The target is the protein component of ribonuclease P from Oleidesulfovibrio alaskensis: MLARPSRLTRRPDYVACYNTGRRYFSKHFIVFALEREGAAPVWRYGLAVSRKVGDAVRRNRTKRVLREFFRLYQDDMPGGMDLVVVPKRRLDPRRVTLDLAVQELLPLMREIRDSLCREANDGTP

The starting design is a minibinder of 65 residues: QVEVPLSELARIADNIEAQGDPIAAAVLRRRAHELTDYGSIGEVTGLLVDIFDEAERERRRRAAQ

Co-folded model of the target and the binder:
Amino acid sequence: MLARPSRLTRRPDYVACYNTGRRYFSKHFIVFALEREGAAPVWRYGLAVSRKVGDAVRRNRTKRVLREFFRLYQDDMPGGMDLVVVPKRRLDPRRVTLDLAVQELLPLMREIRDSLCREANDGTP
Amino acid sequence: QVEVPLSELARIADNIEAQGDPIAAAVLRRRAHELTDYGSIGEVTGLLVDIFDEAERERRRRAAQ
Repeated sequence: MLARPSRLTRRPDYVACYNTGRRYFSKHFIVFALEREGAAPVWRYGLAVSRKVGDAVRRNRTKRVLREFFRLYQDDMPGGMDLVVVPKRRLDPRRVTLDLAVQELLPLMREIRDSLCREANDGTP
Repeated sequence: QVEVPLSELARIADNIEAQGDPIAAAVLRRRAHELTDYGSIGEVTGLLVDIFDEAERERRRRAAQ
């Protein structure tokens, strides 16, 4: 039931998201979303937690919470996408919880999915 | 191993501007020199965190005027 979703591990995949992806913002997160051409309709995620937002312990805790979010909500993710989640500097790592991730990231995932479905429409998110 | 050259930062800035955030794009263009010709992905991520934080503060300053 709680299979592990695929993670981005390669620098070129992160670079592509930064260079070409669309950006979605919550109060504490940036999400870069890039549609993968010619790939199976699977999604992958990457976690890019800068050293500017905490020490190694804090960053690892943040990553653990975000991995849990993607594992538990994998049915809500947009297919065919590479997603990179970047915590903002204002995020206090001690306040990172699954509830915070759900409150801020789940709506963004739905927004990204809606933008993919607009191909026959006006194309506005 | 793929590095992120300065020319790719210019593309990132162009993409930011095209998506409707000219303040963040301008901040990135001004600060792109903070990376060497070959920035690690971690350094690029850190710069992006900083430029969006700075752009948010600048938007607030303009809204308060």

The site spans a target helix bearing Y14, Y18 and N19 and neighbouring strands bearing F25, I30, F32, A48, V84 and V86. Around them lie the target's basic residues R11, R22, R23, R51, K52, K88, R89 and R90. The binder meets this surface mainly through helices 1 and 3. Every structure and every effect on binding described here is computed, not measured. Each variant is compared with the reference, the best design up to that point, beginning with the starting design.

R11I/N15H alters two residues of binder helix 1 that only graze the target, the first at N19 and the second at N19, T20, G21 and R23. Our model estimates that the pair greatly diminishes binding. Both new side chains rest against target N19, and H15 hydrogen-bonds to the target backbone. However, binder E8 loses its hydrogen bond to target N19, and binder Q19 loses contact with target R22 and the R23 backbone. The new contacts may displace better ones.

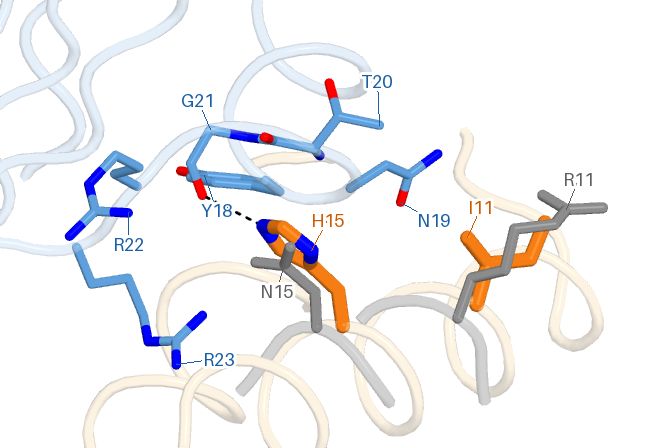
R11I and N15H near target N19, T20 and G21, with old side chains gray, new ones orange and target residues blue. These views use one predicted model apiece and draw its polar contacts as dashes; some don't hold up in repeat predictions, and the text doesn't count them.

V2W/I41L replaces a loop valine that brushes target R11 and a helix 3 isoleucine that lies against target R11, Y14 and Y18. The pair is predicted to leave the interaction essentially alone, and is not kept. W2 leans on target R11, while L41 retains all three partners, as befits an aliphatic residue of the same size.

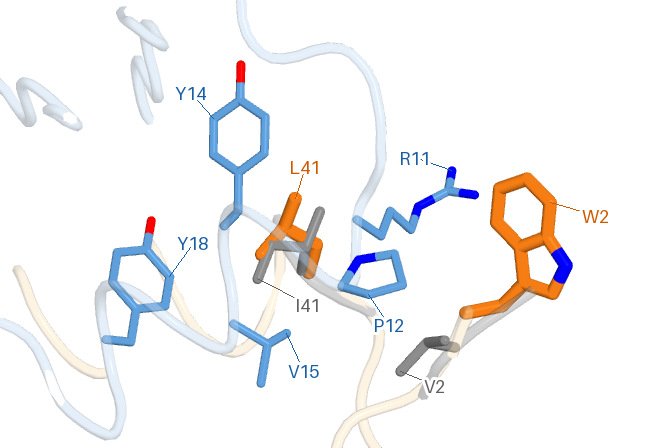
V2W and I41L beside target R11, Y14 and Y18.

E8N/Q19L/R60Q changes three polar binder residues. E8 hydrogen-bonds to target N19, Q19 to target G21 and R23, and R60 sits near the like charge of target R90. Predicted binding goes down sharply. No reliable bound structure emerges, so the cause is uncertain, although leucine cannot supply the glutamine's side-chain hydrogen bonds.

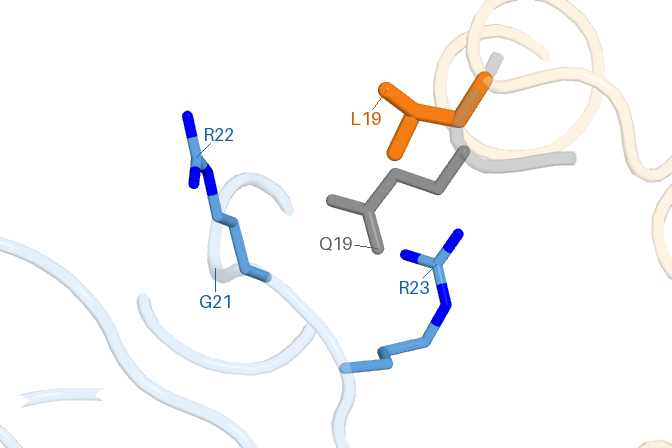
Q19L beside target G21, R22 and R23.

I41A/D50A shortens two residues of helix 3: the isoleucine against target R11, Y14 and Y18, and an aspartate paired with target K52 and R89. With these replacements, affinity is expected to fall steeply. The binder cannot be placed with confidence. Removing nonpolar surface and salt bridges together is a plausible cause, but their shares cannot be separated.

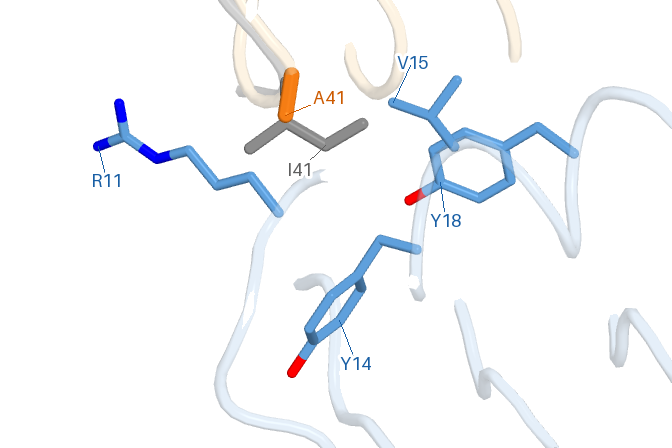
I41A beside target R11, Y14 and Y18.

Q19E/R60Y revisits the glutamine that bonds to target G21 and R23 and the arginine near target R90. It is a predicted loss for binding. E19 forms a salt bridge with target R23 but gives up the backbone hydrogen bonds, and Y60 finds no lasting partner. An amide can donate hydrogen bonds to backbone carbonyls and a carboxylate cannot, which may outweigh the matching charge.

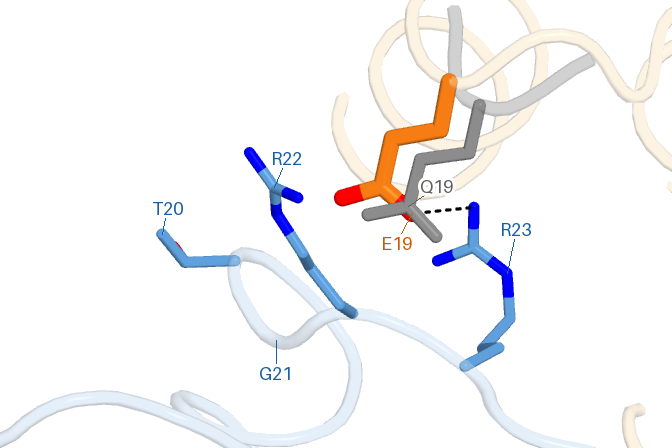
Q19E beside target T20, G21, R22 and R23.

E8N/I12M/I41R acts on residues facing the target helix, where binder E8 touches N19, binder I12 touches Y18 and N19, and binder I41 touches R11, Y14 and Y18. Our model estimates that binding diminishes. M12 keeps its partners, but N8 loses the hydrogen bond and R41 leaves target Y18. An arginine next to target R11 probably adds repulsion, and a new salt bridge from binder D53 to target R89 does not make up the difference.

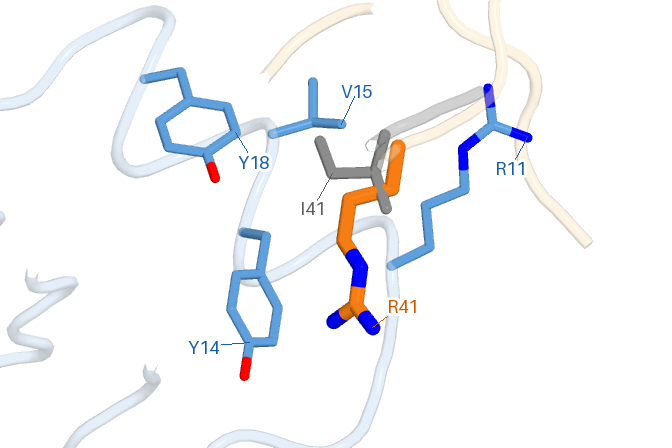
I41R beside target R11, Y14 and Y18.

I16Q/Q19W/F52L changes three binder residues that all touch target R23, with F52 also covering target F25 and I30. The combination greatly weakens the modelled interaction. There is no dependable pose to inspect, but both packing and hydrogen bonding around target R23 are likely to suffer.

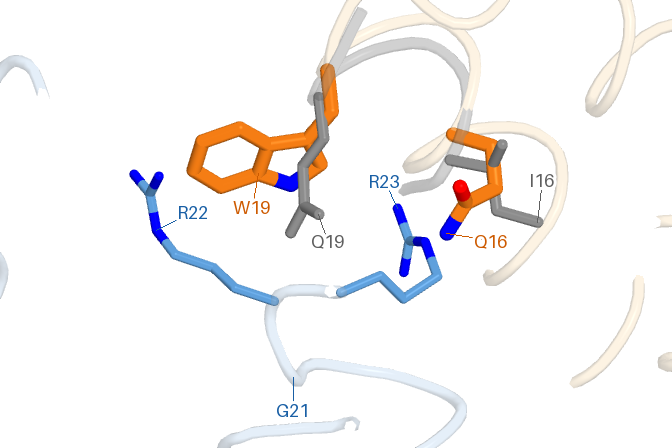
I16Q and Q19W near target G21, R22 and R23, with the variant laid onto the reference pose.

V44W/L47V/D53L lies along helix 3, where V44 rests on target Y18, and L47 and D53 skim target K52 and R89, respectively. Computed binding drops a long way, and the binder's position becomes uncertain. Tryptophan may be too large for the valine's space, and D53L removes an acid from a basic neighbourhood.

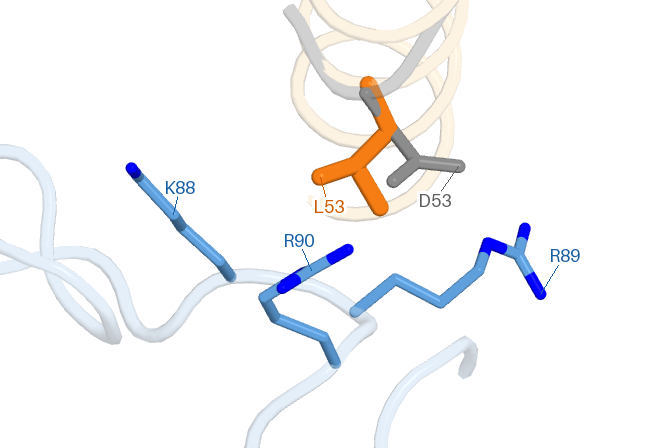
D53L near target K88, R89 and R90, with the variant laid onto the reference pose.

S40E/I41Y/D50Y replaces a loop serine just within reach of target R11, the isoleucine on target R11, Y14 and Y18, and the aspartate bridging target K52 and R89. Affinity is expected to decrease greatly. No trustworthy complex results. As with I41A/D50A, a nonpolar contact and a charged one change together, so neither can be singled out.

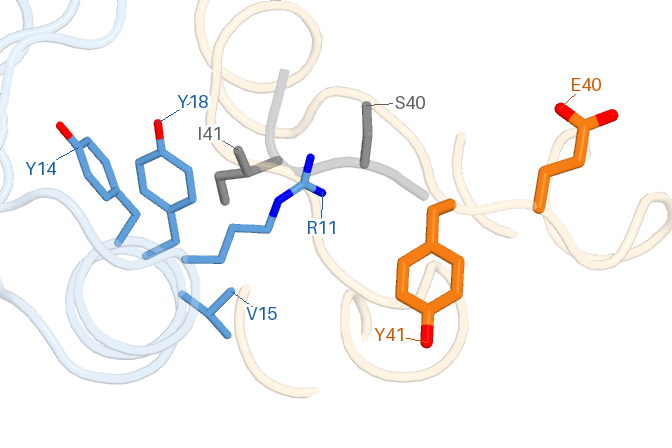
S40E and I41Y near target R11, Y14 and Y18, with the variant laid onto the reference pose.

T45F/L47F puts two phenylalanines on helix 3. T45 hydrogen-bonds to target Y18 and touches target A48, while L47 scarcely reaches target K52. The pair is a predicted gain for binding and becomes the reference. F45 settles among target Y14, Y18, F32, A48, V84 and V86, whereas F47 makes no persistent contact. Filling this hydrophobic pocket probably more than repays the lost hydrogen bond, although contacts also shift elsewhere and neither replacement is tested alone.

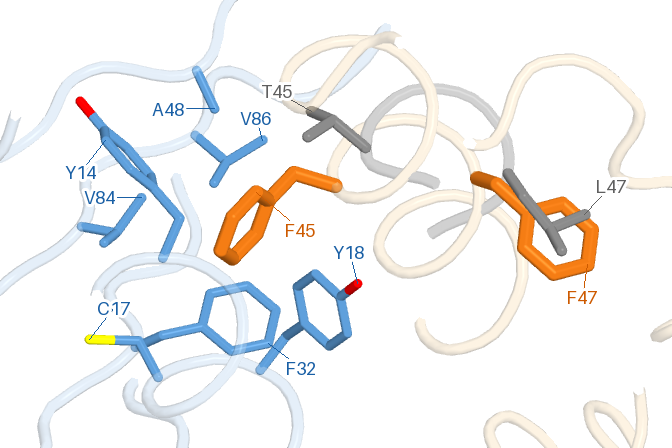
T45F and L47F with target Y14, Y18, F32, A48, V84 and V86.

I12L/E43R changes the isoleucine on target Y18 and N19 and a helix 3 glutamate that now hydrogen-bonds to target S50 and pairs with target R51. Our model estimates little change in binding, and the reference stands. L12 keeps the same partners. R43 loses the glutamate's contacts and approaches the like charge of target K52, and binder D37 loses a salt bridge to target R51. The contacts do not explain why this is tolerated.

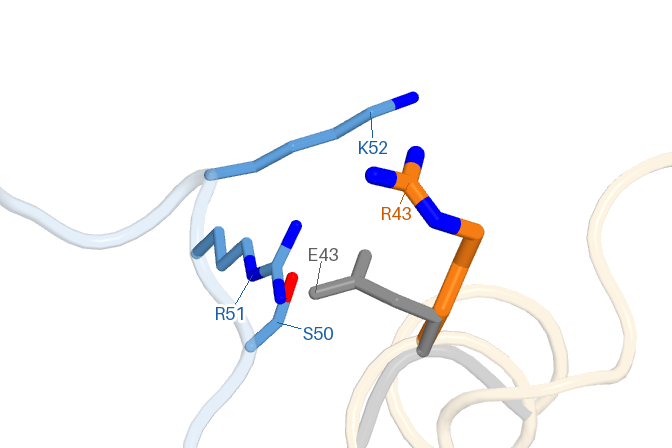
E43R beside target S50, R51 and K52.

Y38F/D53E alters a loop tyrosine whose backbone bonds to target R11 and an aspartate that now just reaches target K88. The modelled interaction is left much as it was, and neither replacement is kept. The longer E53 forms salt bridges with target K88 and R90, while F38 has no stable contact. Exposed ion pairs may be worth little in water, or the two changes may cancel.

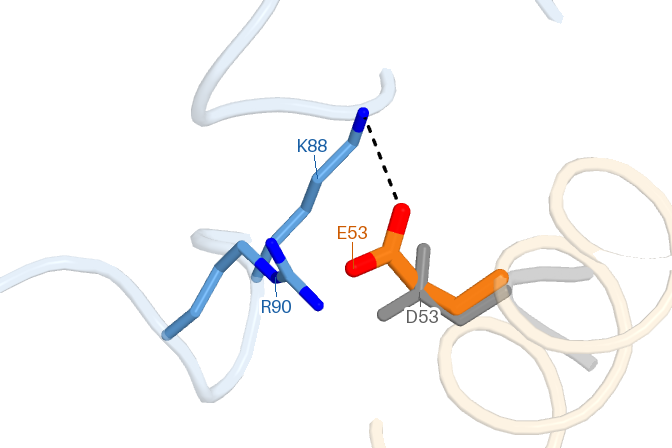
D53E beside target K88 and R90.

I12F/V44D/F45L changes three binder residues that touch target Y18, including the phenylalanine in the pocket. Predicted binding goes down steeply. F12 keeps its partners, but L45 no longer reaches target Y14 or V84, and D44 trades target Y18 for a salt bridge with target R11. Binder L48 also loses target F32. An underfilled pocket with a charge at its edge is a likely explanation.

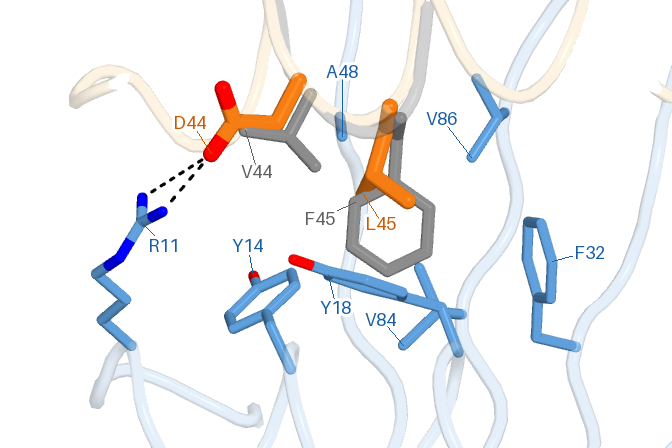
V44D and F45L among target R11, Y14, Y18, F32 and V84.

E8I/F45T replaces a glutamate now only loosely touching target V15, Y18 and N19, and returns the pocket residue to threonine. Affinity is expected to decrease. I8 makes no regular contact. T45 recovers its hydrogen bond to target Y18 but misses target Y14, F32 and V84. Since binder F47 is still present, this supports the ring at position 45 as the source of the earlier gain.

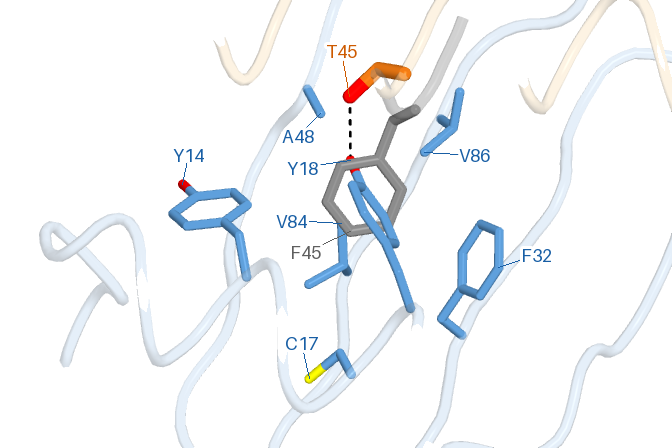
F45T among target Y14, Y18, F32, A48, V84 and V86.

G39P/G42A/D53E replaces a loop glycine whose backbone bonds to target R11, a helix 3 glycine close to target A48, V49 and S50, and the aspartate near target K88. It is a computed gain for binding, and all three replacements pass into the reference. A42 fits against target A48 and S50, E53 again pairs with target K88 and R90, and P39 loses the backbone bond. Because D53E brings no net gain alongside Y38F, the glycine replacements are the likelier contributors: alanine adds packing and favors a helix, and proline may stiffen the loop.

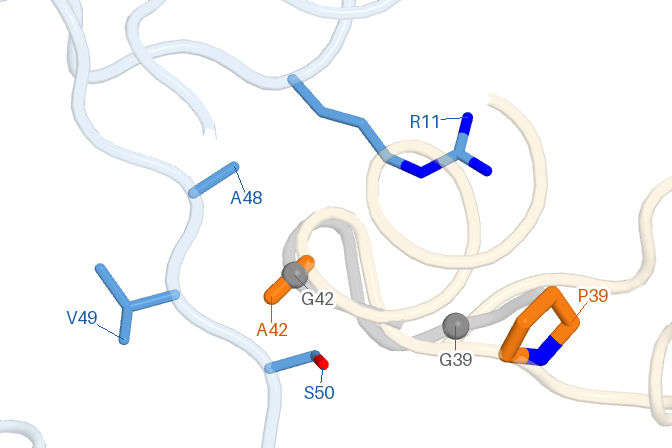
G39P and G42A with target R11, A48, V49 and S50.

V2I/L35Q changes two binder loop residues, of which V2 now rests on target R11 and L35 has no consistent partner. Our model estimates that the pair boosts binding, and it becomes the reference. I2 still touches target R11, and Q35 remains unengaged. Binder I41 shifts from target R11 to Y18, and binder E43 regains target S50 while losing its salt bridge to target R51. The binder may seat differently, but the contacts give no clear reason.

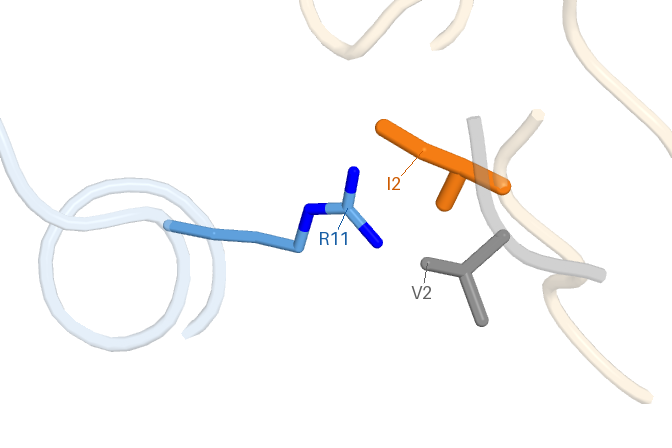
V2I beside target R11.

Q1D/V4Y alters the binder's amino terminus, where Q1 brushes target R11 and V4 brushes target Y18. The pair is predicted to weaken the interaction severely. Neither new residue holds a contact, and target R11 passes from binder I2 to binder I41. The bulky tyrosine may disturb the terminal segment, though such modest contact changes hardly account for so large an effect.

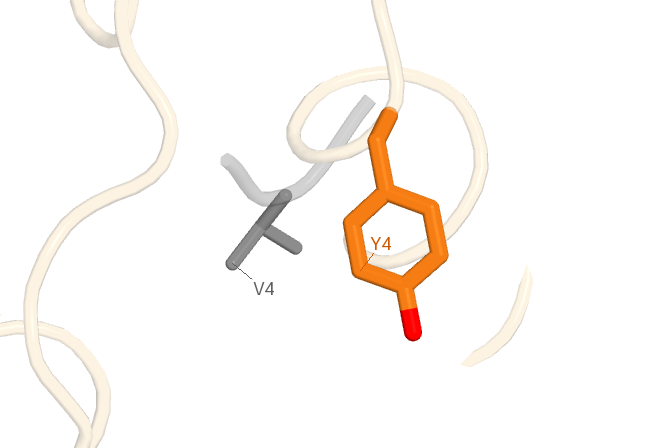
V4Y, with the reference binder laid onto the variant's pose and no target residue near enough to draw.

F45L/G46S changes the pocket phenylalanine and the adjacent glycine, which lightly touches target S50 and K52. Modelled binding goes down, and the reference is unchanged. S46 engages no more than glycine does, while L45 again falls short of target Y14 and V84. Leucine is hydrophobic but appears too small for this pocket.

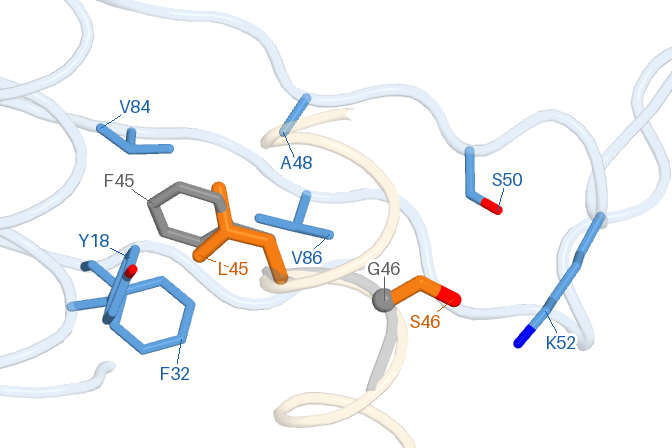
F45L and G46S with target Y18, F32, A48, S50, K52, V84 and V86.

The best design overall carries V2I/L35Q/G39P/G42A/T45F/L47F/D53E. Its interface is modelled with confidence, and it is predicted to bind far better than the starting design.

Its sequence is: QIEVPLSELARIADNIEAQGDPIAAAVLRRRAHEQTDYPSIAEVFGFLVDIFEEAERERRRRAAQ

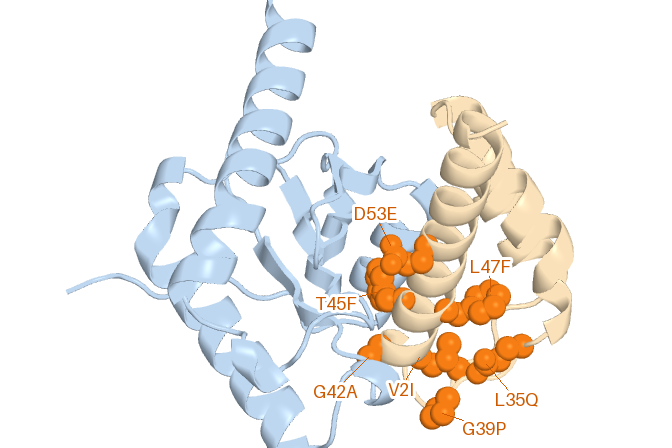
The whole final complex, with the target pale blue, the binder pale orange and side chains that differ from the start as orange spheres.

The predictions favor a nonpolar face on binder helix 3, centred on a phenylalanine at position 45 that reaches target Y14, Y18, F32, A48, V84 and V86. Around it they favor isoleucine or leucine at binder position 41 and alanine at 42, with binder V44, L48, V49 and F52 extending the cover from target Y18 to I30 and F25. On binder helix 1, isoleucine or leucine suits position 12, and glutamine at 19 supplies hydrogen bonds to the target backbone and to target R23. Acids at binder positions 50 and 53 complement target K52, K88, R89 and R90, although an extra salt bridge is no assurance of better predicted binding. Proline at 39, isoleucine at 2 and glutamine at 35 in the binder's loops accompany predicted gains for less certain reasons.

Because every variant combines replacements, these preferences are inferences, best supported at position 45. The predictions argue against leucine or threonine there, against charged or bulky aromatic residues at binder positions 41 and 44, and against giving up the amide at 19 or the acid at 50.